# Shaping a nanobody against the intracellular domain of MgtE

Our target is a magnesium transporter MgtE intracellular domain-containing protein, or possibly just one domain of it: MNIKTSSHYGLDKKAIDDLIESLDNQELENVPNIVKTIDSVQLAYFLSTSISDHKEKLVNILDQHLLSDALVHVVPDLQVEIIEILGIENTAKLLKLLDVEDIVAIVKDLDRKSIENVLYYLPNATQKLVEELLS

Our starting binder is this nanobody: QVQLQESGGGLVQAGGSLRLSCAASGNISSNGYSGWYRQAPGKEREFVAAIGWNGYLLYADSVKGRFTISRDNAKNTVYLQMNSLKPEDTAVYYCASGGLEYWGQGTQVTVSS

Modelled complex:
Amino acid sequence: MNIKTSSHYGLDKKAIDDLIESLDNQELENVPNIVKTIDSVQLAYFLSTSISDHKEKLVNILDQHLLSDALVHVVPDLQVEIIEILGIENTAKLLKLLDVEDIVAIVKDLDRKSIENVLYYLPNATQKLVEELLS
Amino acid sequence: QVQLQESGGGLVQAGGSLRLSCAASGNISSNGYSGWYRQAPGKEREFVAAIGWNGYLLYADSVKGRFTISRDNAKNTVYLQMNSLKPEDTAVYYCASGGLEYWGQGTQVTVSS
């Protein structure tokens, strides 16, 4: 096995090809089986390198825990894009699964109105902690 | 493990309607998606409809506009409302959940002309 230890984002080419094929062909029933073979870091890498159509489909059908974990591994521009695909209320559902520090890291790059809207859907204690850390 | 039980199948005339139910023994709303597949005799199982964790809806082209998938999270139940049924909709309908990890035993739908 020849694994490059410095590359955390490499995907098995077969997994990448199978996932692209399933998304292109609307064979979405195949996606869960493929995704079971990768972790959240690999999923983040796929999302970072995929076209917009594939991102939109994948974000809407993935396991929310895996998507939540992947969200902390993508760059801020992609985080914003994913939030725009999901909408505010669904984004809050994902953020509820994360540590407060990760929530702060994700929302700090949103505009003030979006931050306020997302935080509204979080539990009061979480909202207060996030607001304190944002300041 | 989650167990799935389909119900609501039966014999119906073409143009008629049926509503299938898929009751789960555990929580089906939190991970992945739930859906319906069907298999006619001598054919491969084919996708019919799915609903995602966030409510995203997917339909096979052959059923768009006629079938509606929905979910009642309080009852851990997924539904398939089938309208304007055609003889080619005749099949055993299977419920799947947990990202296709769990499958029911199937319910027969027969559409007569």

The site is mostly helical, with a few loop residues. On the target, it takes in a stretch around Leu28, Glu29 and Pro32, a run from Asn60 to His65, and a patch formed by Leu86, Asn90, Lys93 and Leu94. The nanobody meets it with all three CDR loops and a little framework. We number its residues sequentially along the chain, without an antibody numbering scheme.

Everything here, structures and effects on binding alike, comes from a prediction model and has not been measured. Each trial mutates the best design so far, which we call the parent, and is judged against it.

## CDR2 and the surface around Asn60

Trial 1 is Tyr56Arg. In the parent, this CDR2 tyrosine lies against the target's Asn60 and Ile61. The mutation is predicted to make the nanobody bind worse, and the model cannot place the variant with confidence, so we have no new contacts to read. Plausibly, a flexible, charged arginine is a poor substitute for a flat ring beside a hydrophobic isoleucine.

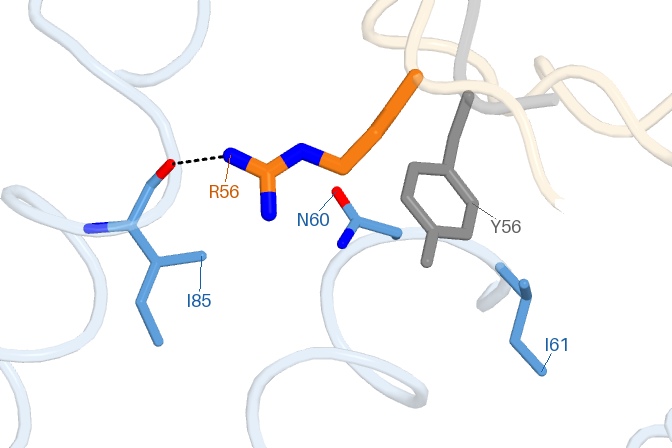
Tyr56Arg beside the target's Asn60, Ile61 and Ile85, with the old side chain in gray, the new one in orange and target residues in blue. In every panel, a dashed line is a polar contact in that particular model; the text follows the consensus of the predictions, so the two can differ.

Trial 2, Tyr56Ser, replaces the same ring over Asn60 and Ile61 with a small polar group. This variant looks like a worse binder than the parent in the prediction, again without a reliable pose. Serine keeps a hydroxyl but offers little packing surface. Taken with the arginine, that suggests the ring is what matters here.

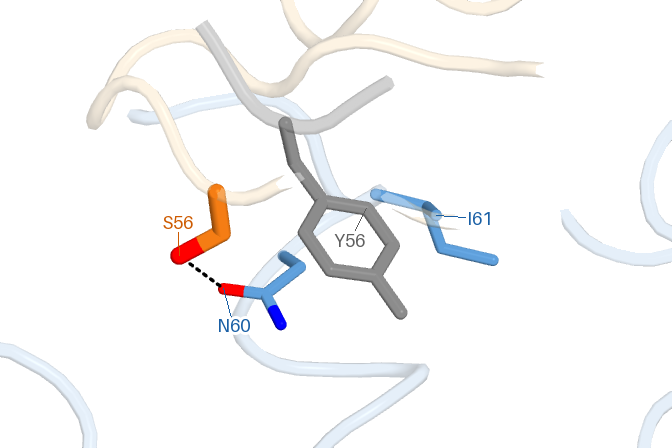
Tyr56Ser with the target's Asn60 and Ile61.

Trial 3 moves next door, to Leu57Ile. The binder's leucine has no consistent contact with the target. Under this mutation, predicted binding is about the same, and we keep the parent. That seems reasonable for a swap of isomers outside the contact surface, but the variant's pose is uncertain, so we should not read much into it.

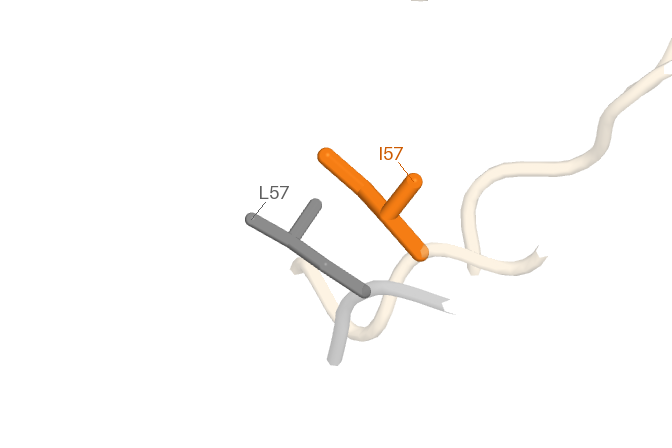
Leu57Ile, with no target residue near enough to be drawn.

Trial 4 is Trp53Thr. This CDR2 tryptophan hydrogen-bonds to the backbone of the target's Leu62 and packs against Gln64, Leu86, Asn90, Lys93 and Leu94. With threonine there, we expect the binder to underperform the parent. No dependable pose emerges, but a side chain so short could hardly span what the indole covers.

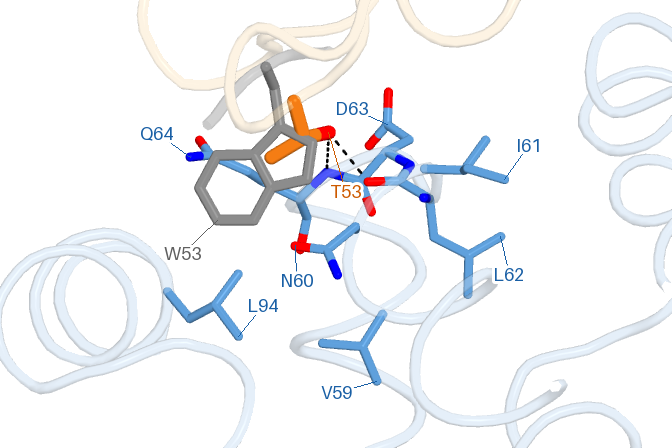
Trp53Thr among target residues including Asn60, Leu62, Gln64 and Leu94.

Trial 5 is Trp53Phe/Glu101Tyr, changing that same tryptophan along with a CDR3 glutamate that only grazes the target's Lys36. The predicted effect is unfavorable, and the placement is again uncertain. Phenylalanine is aromatic, but it is smaller than tryptophan and has no NH to donate a hydrogen bond. That may be the cost, although we cannot separate it from the change at 101. After these trials, the starting design is still our parent.

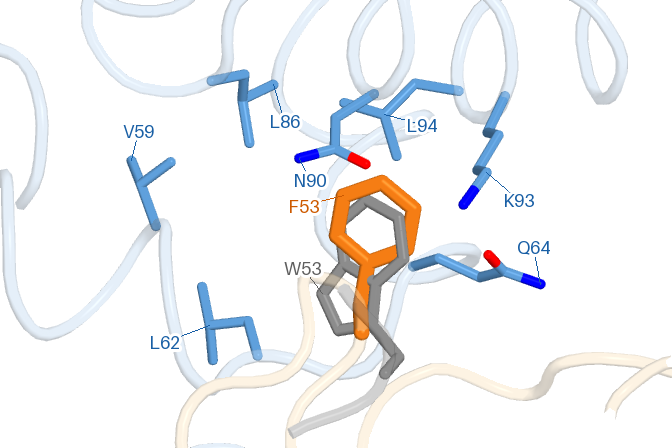
Trp53Phe with target residues including Leu62, Gln64, Leu86, Asn90, Lys93 and Leu94.

## The contacts at Glu29 and Asn90

Trial 6 is Leu100Gly, in CDR3, where the leucine rests on the target's Glu29. The computed verdict is a gain in binding, and this becomes the parent. The glycine itself only brushes Glu29 and Pro32, so look at the rest of the binder. Tyr33 now packs on the target's Ile61 and makes a backbone-to-backbone hydrogen bond with it. Tyr37 bonds to the backbone of the target's Leu28, while Leu58 loses its packing on that residue. Perhaps removing a greasy side chain from beside a carboxylate lets the nanobody settle more comfortably.

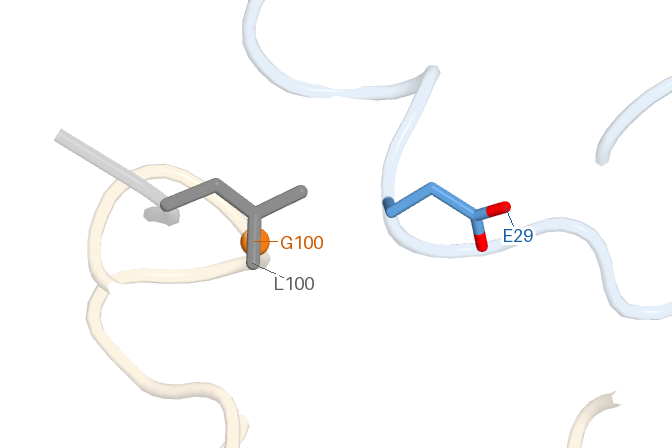
Leu100Gly next to the target's Glu29.

Trial 7 is Gly52Ala/Asn54Thr, both in CDR2. The glycine scarcely reaches the target's Asn60, while the asparagine hydrogen-bonds to Asn60 and packs on Asn90. The pair is predicted to make the nanobody bind far better, and we carry both forward.

Ala52 now packs on Asn60. Thr54 keeps the hydrogen bond, packs on both target asparagines, and bonds to Asn90 through its backbone. Over in CDR1, Ser30 gains a backbone hydrogen bond to the target's Gln64, and Asn31 engages Asp63. The new bonds from trial 6 disappear, as does a contact between the binder's Leu58 and the target's Gln26. Small additions of bulk probably tighten the fit around Asn60, but neither mutation can take the credit alone.

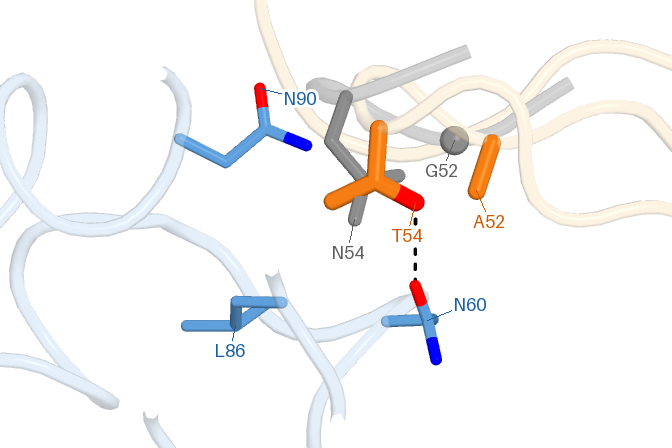
Gly52Ala/Asn54Thr with the target's Asn60, Leu86 and Asn90.

## From Leu28 across to Gln64

Trial 8 is Tyr33Val. This CDR1 tyrosine packs on the target's Leu28 and Ile61 and hydrogen-bonds to the backbones of Leu28 and Glu29. The modelled variant looks like a worse binder than the parent. Valine holds on to Ile61 alone. Elsewhere in the binder, Asn31 loses its bonds to Asp63 and Gln64, and Leu58 comes off the target's Lys57. Valine is probably too short to bridge Leu28 and Ile61 as a ring does.

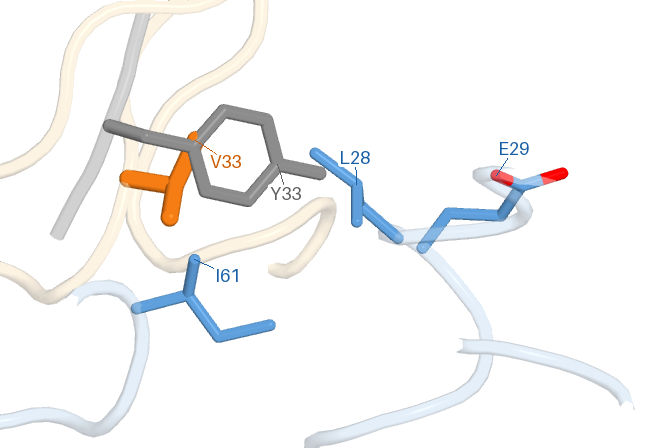
Tyr33Val with the target's Leu28, Glu29 and Ile61.

Trial 9 is Asn31Gly/Gly32Glu. The binder's Asn31 packs on Asp63 and Gln64, bonding to the former and to the backbone of the latter; Gly32 makes only glancing contact with Asn60 and Ile61. Under these mutations, predicted binding is worse.

The pose shifts. Gly31 bonds to Gln64 through its backbone, but Glu32 puts a negative charge close to the target's Asp63. The binder's Tyr33 leaves Leu28 for Pro32, and Ser30 loses its bond to Gln64. New contacts, such as framework Phe47 on the target's Glu29, apparently do not compensate. Charge repulsion is a natural suspect, though the missing asparagine may contribute too.

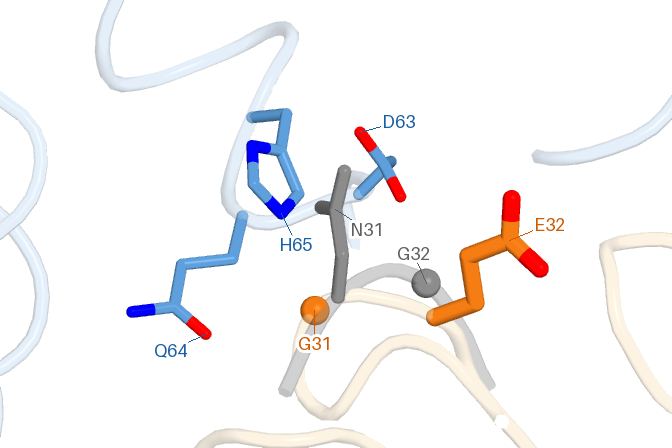
Asn31Gly/Gly32Glu with the target's Asp63, Gln64 and His65, the old binder superimposed on the new pose.

Trial 10 is Trp53Val/Tyr59Thr. In this parent, the tryptophan bonds to the backbone of the target's Asn60 and packs on Gln64, Asn90, Lys93 and Leu94, while Tyr59 bonds through its backbone to the target's Gln26. With both mutations included, the binder is expected to fall far short of the parent.

Val53 makes no lasting contact, and Thr59 hardly meets Gln26. The binder's Ser30 and Asn31 lose their hydrogen bonds to the Asp63–Gln64 stretch, although Trp103 picks up packing on the target's Glu29. We cannot divide the blame, but the vacated tryptophan site is the likelier cause, given trial 4.

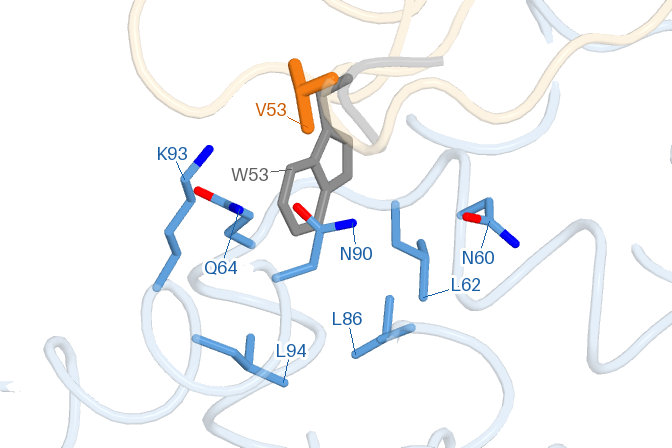
Trp53Val with target residues including Asn60, Gln64, Asn90, Lys93 and Leu94.

## CDR3 beside Pro32

Trial 11 is Gly99Asn. This CDR3 glycine only skims the target's Leu28, Glu29 and Pro32. The predicted effect is favorable, so we have a new parent. The asparagine packs on Pro32 and hydrogen-bonds to the backbone of Ile61. It seems to fill an underused space with a modest side chain whose amide can find a polar partner.

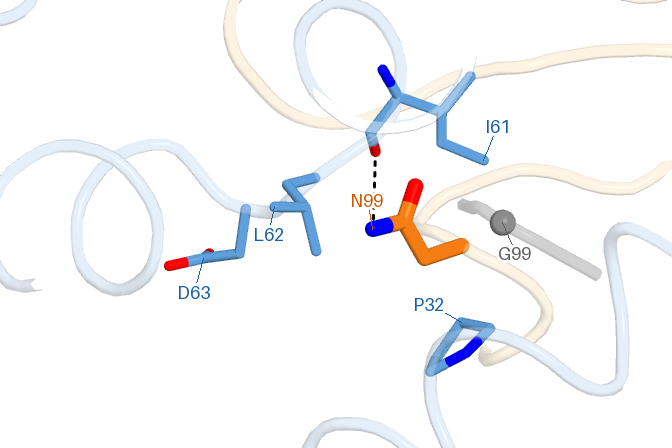
Gly99Asn with the target's Pro32, Ile61, Leu62 and Asp63.

Trial 12 is Asn31Ser/Asn99Gly. It changes the asparagine that engages the target's Asp63 and Gln64, and the one we just saw on Pro32 and Ile61. The prediction comes out as a loss. Ser31 only just reaches Asp63, and Gly99 returns to its faint contacts. The binder's Tyr33 comes off Ile61, while Trp53 regains its bond to the Leu62 backbone. Undoing trial 11 could explain the drop by itself, so the serine's share is unclear.

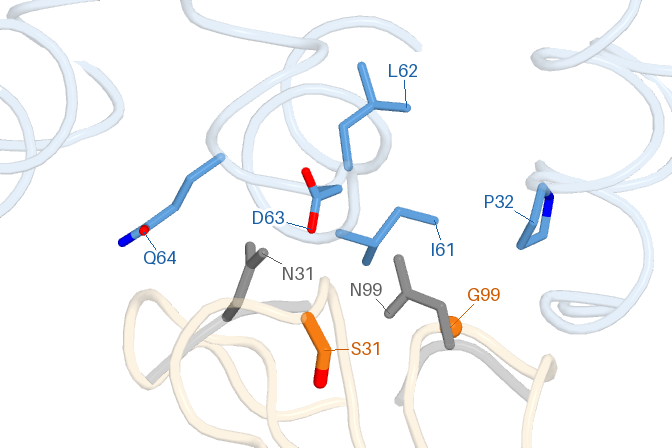
Asn31Ser/Asn99Gly with the target's Pro32, Ile61, Leu62, Asp63 and Gln64.

Trial 13 is Asn99Phe, again replacing the side chain that packs on Pro32 and bonds to the Ile61 backbone. It is predicted to make the nanobody bind far worse. Phe99 does make contacts: it packs on the target's Pro32, Lys36 and Asp63, with a backbone hydrogen bond to Lys36. But the pose shifts, and although Phe47 and CDR2 gain contacts, the binder's Ser30 loses its bond to Gln64 and Asn31 lets go of Asp63. We can infer that this space takes an asparagine but cannot fit a ring without displacing the nanobody.

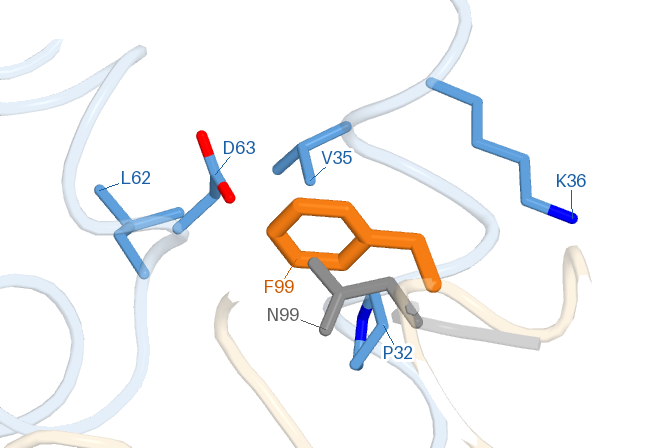
Asn99Phe with the target's Pro32, Val35, Lys36, Leu62 and Asp63, the old binder superimposed on the new pose.

## CDR2 and CDR1 along the Asn60–Gln64 stretch

Trial 14 is Thr54Tyr. The threonine packs between the target's Asn60 and Asn90 and hydrogen-bonds to Asn60. In the prediction, this variant looks like a far worse binder than the parent, and it has no trustworthy pose. A gap that accommodates asparagine or threonine is probably too tight for tyrosine.

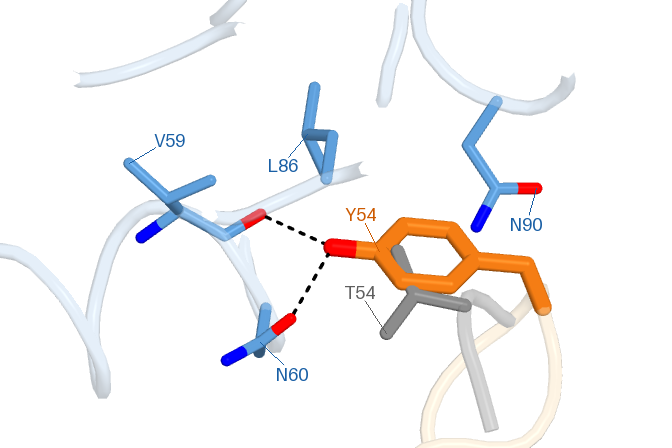
Thr54Tyr with the target's Val59, Asn60, Leu86 and Asn90.

Trial 15 is Ser30Pro, at a CDR1 position whose backbone hydrogen-bonds to the target's Gln64. With proline, computed binding is worse. Pro30 makes only slight contact with Gln64. The binder also loses Asn31's bond to the Gln64 backbone and the contacts of Tyr33 and Asn99 with Ile61, while Trp53 gains the Leu62 bond. Proline has no backbone NH and restricts the loop's shape, and either could be responsible.

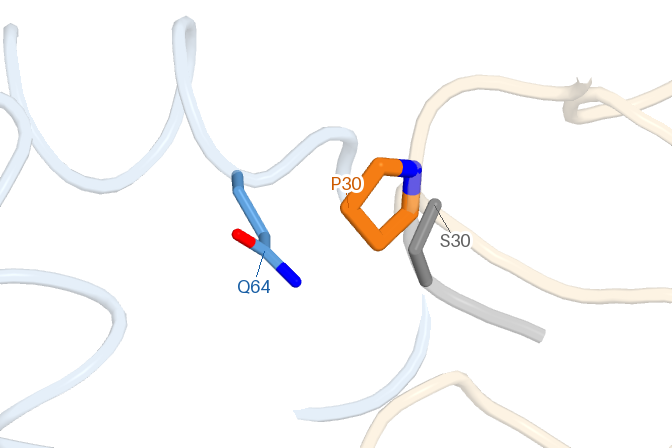
Ser30Pro beside the target's Gln64.

Trial 16 is Asn31Trp/Tyr33Phe. The asparagine packs on and bonds to the target's Asp63 and Gln64; the tyrosine packs on Leu28 and Ile61 and bonds to the Leu28 backbone. With this pair included, we expect the binder to outbind the parent, and we keep both.

The pose shifts, and Phe33 packs on Leu28, Pro32 and Ile61 together. The binder's Ser30 now lies against Gln64 and bonds to it backbone to backbone, and Phe47 replaces Tyr37 on the target's Glu29. Trp31 merely grazes Asp63, so its contacts do not explain the gain. Shedding the hydroxyl may let ring 33 sit better among hydrophobic neighbors, but neither mutation is tested alone.

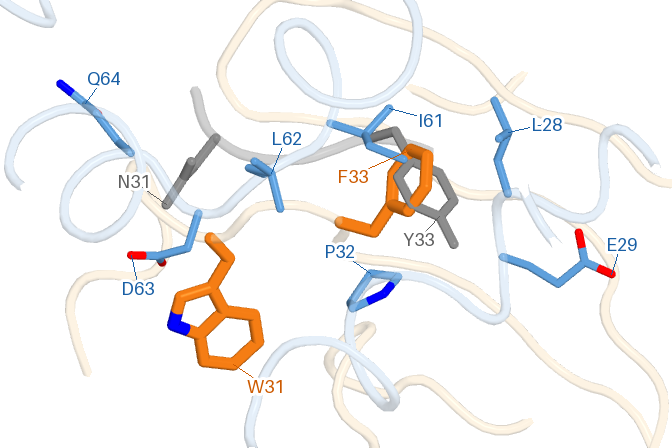
Asn31Trp/Tyr33Phe with target residues including Leu28, Pro32, Ile61, Asp63 and Gln64.

## The interface as a whole

That design is our best overall, carrying Asn31Trp/Tyr33Phe/Gly52Ala/Asn54Thr/Gly99Asn/Leu100Gly. It is predicted to bind far better than the starting nanobody, and the model is confident of its interface.

Here is its sequence: QVQLQESGGGLVQAGGSLRLSCAASGNISSWGFSGWYRQAPGKEREFVAAIAWTGYLLYADSVKGRFTISRDNAKNTVYLQMNSLKPEDTAVYYCASGNGEYWGQGTQVTVSS

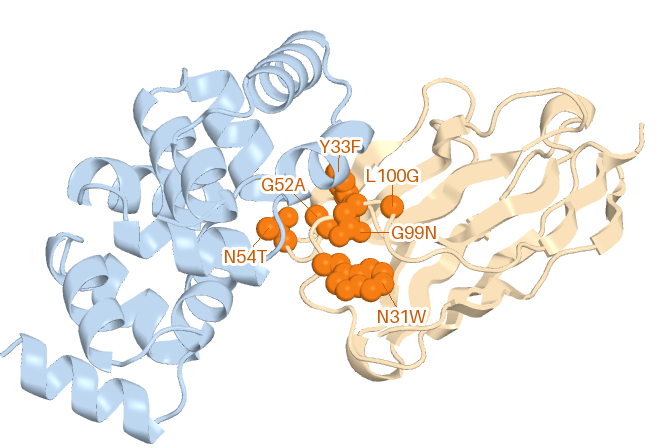
The whole final complex, with the target in pale blue, the binder in pale orange and the side chains that differ from the start as orange spheres.

So what does this target want? The predictions favor aromatic side chains at three binder positions. Trp53 covers the patch of Gln64, Leu86, Asn90, Lys93 and Leu94 and bonds to the Leu62 backbone. Tyr56 lies over Leu28, Asn60 and Ile61, and Phe33 bridges Leu28, Pro32 and Ile61. Beside them, the binder's Leu58 packs on Leu28 and Glu29, and Phe47 on Glu29.

Around those rings, the predictions favor compact residues in the binder: Thr54, paired with Ala52, near the target's Asn60 and Asn90; Asn99 against Pro32; glycine at 100; and Ser30 with its backbone free to bond to Gln64. They argue against shrinking the rings at 33, 53 or 56, putting arginine at 56, crowding 54 or 99 with an aromatic, or placing proline at 30. More tentatively, they also warn against a negative charge at 32, next to the target's Asp63.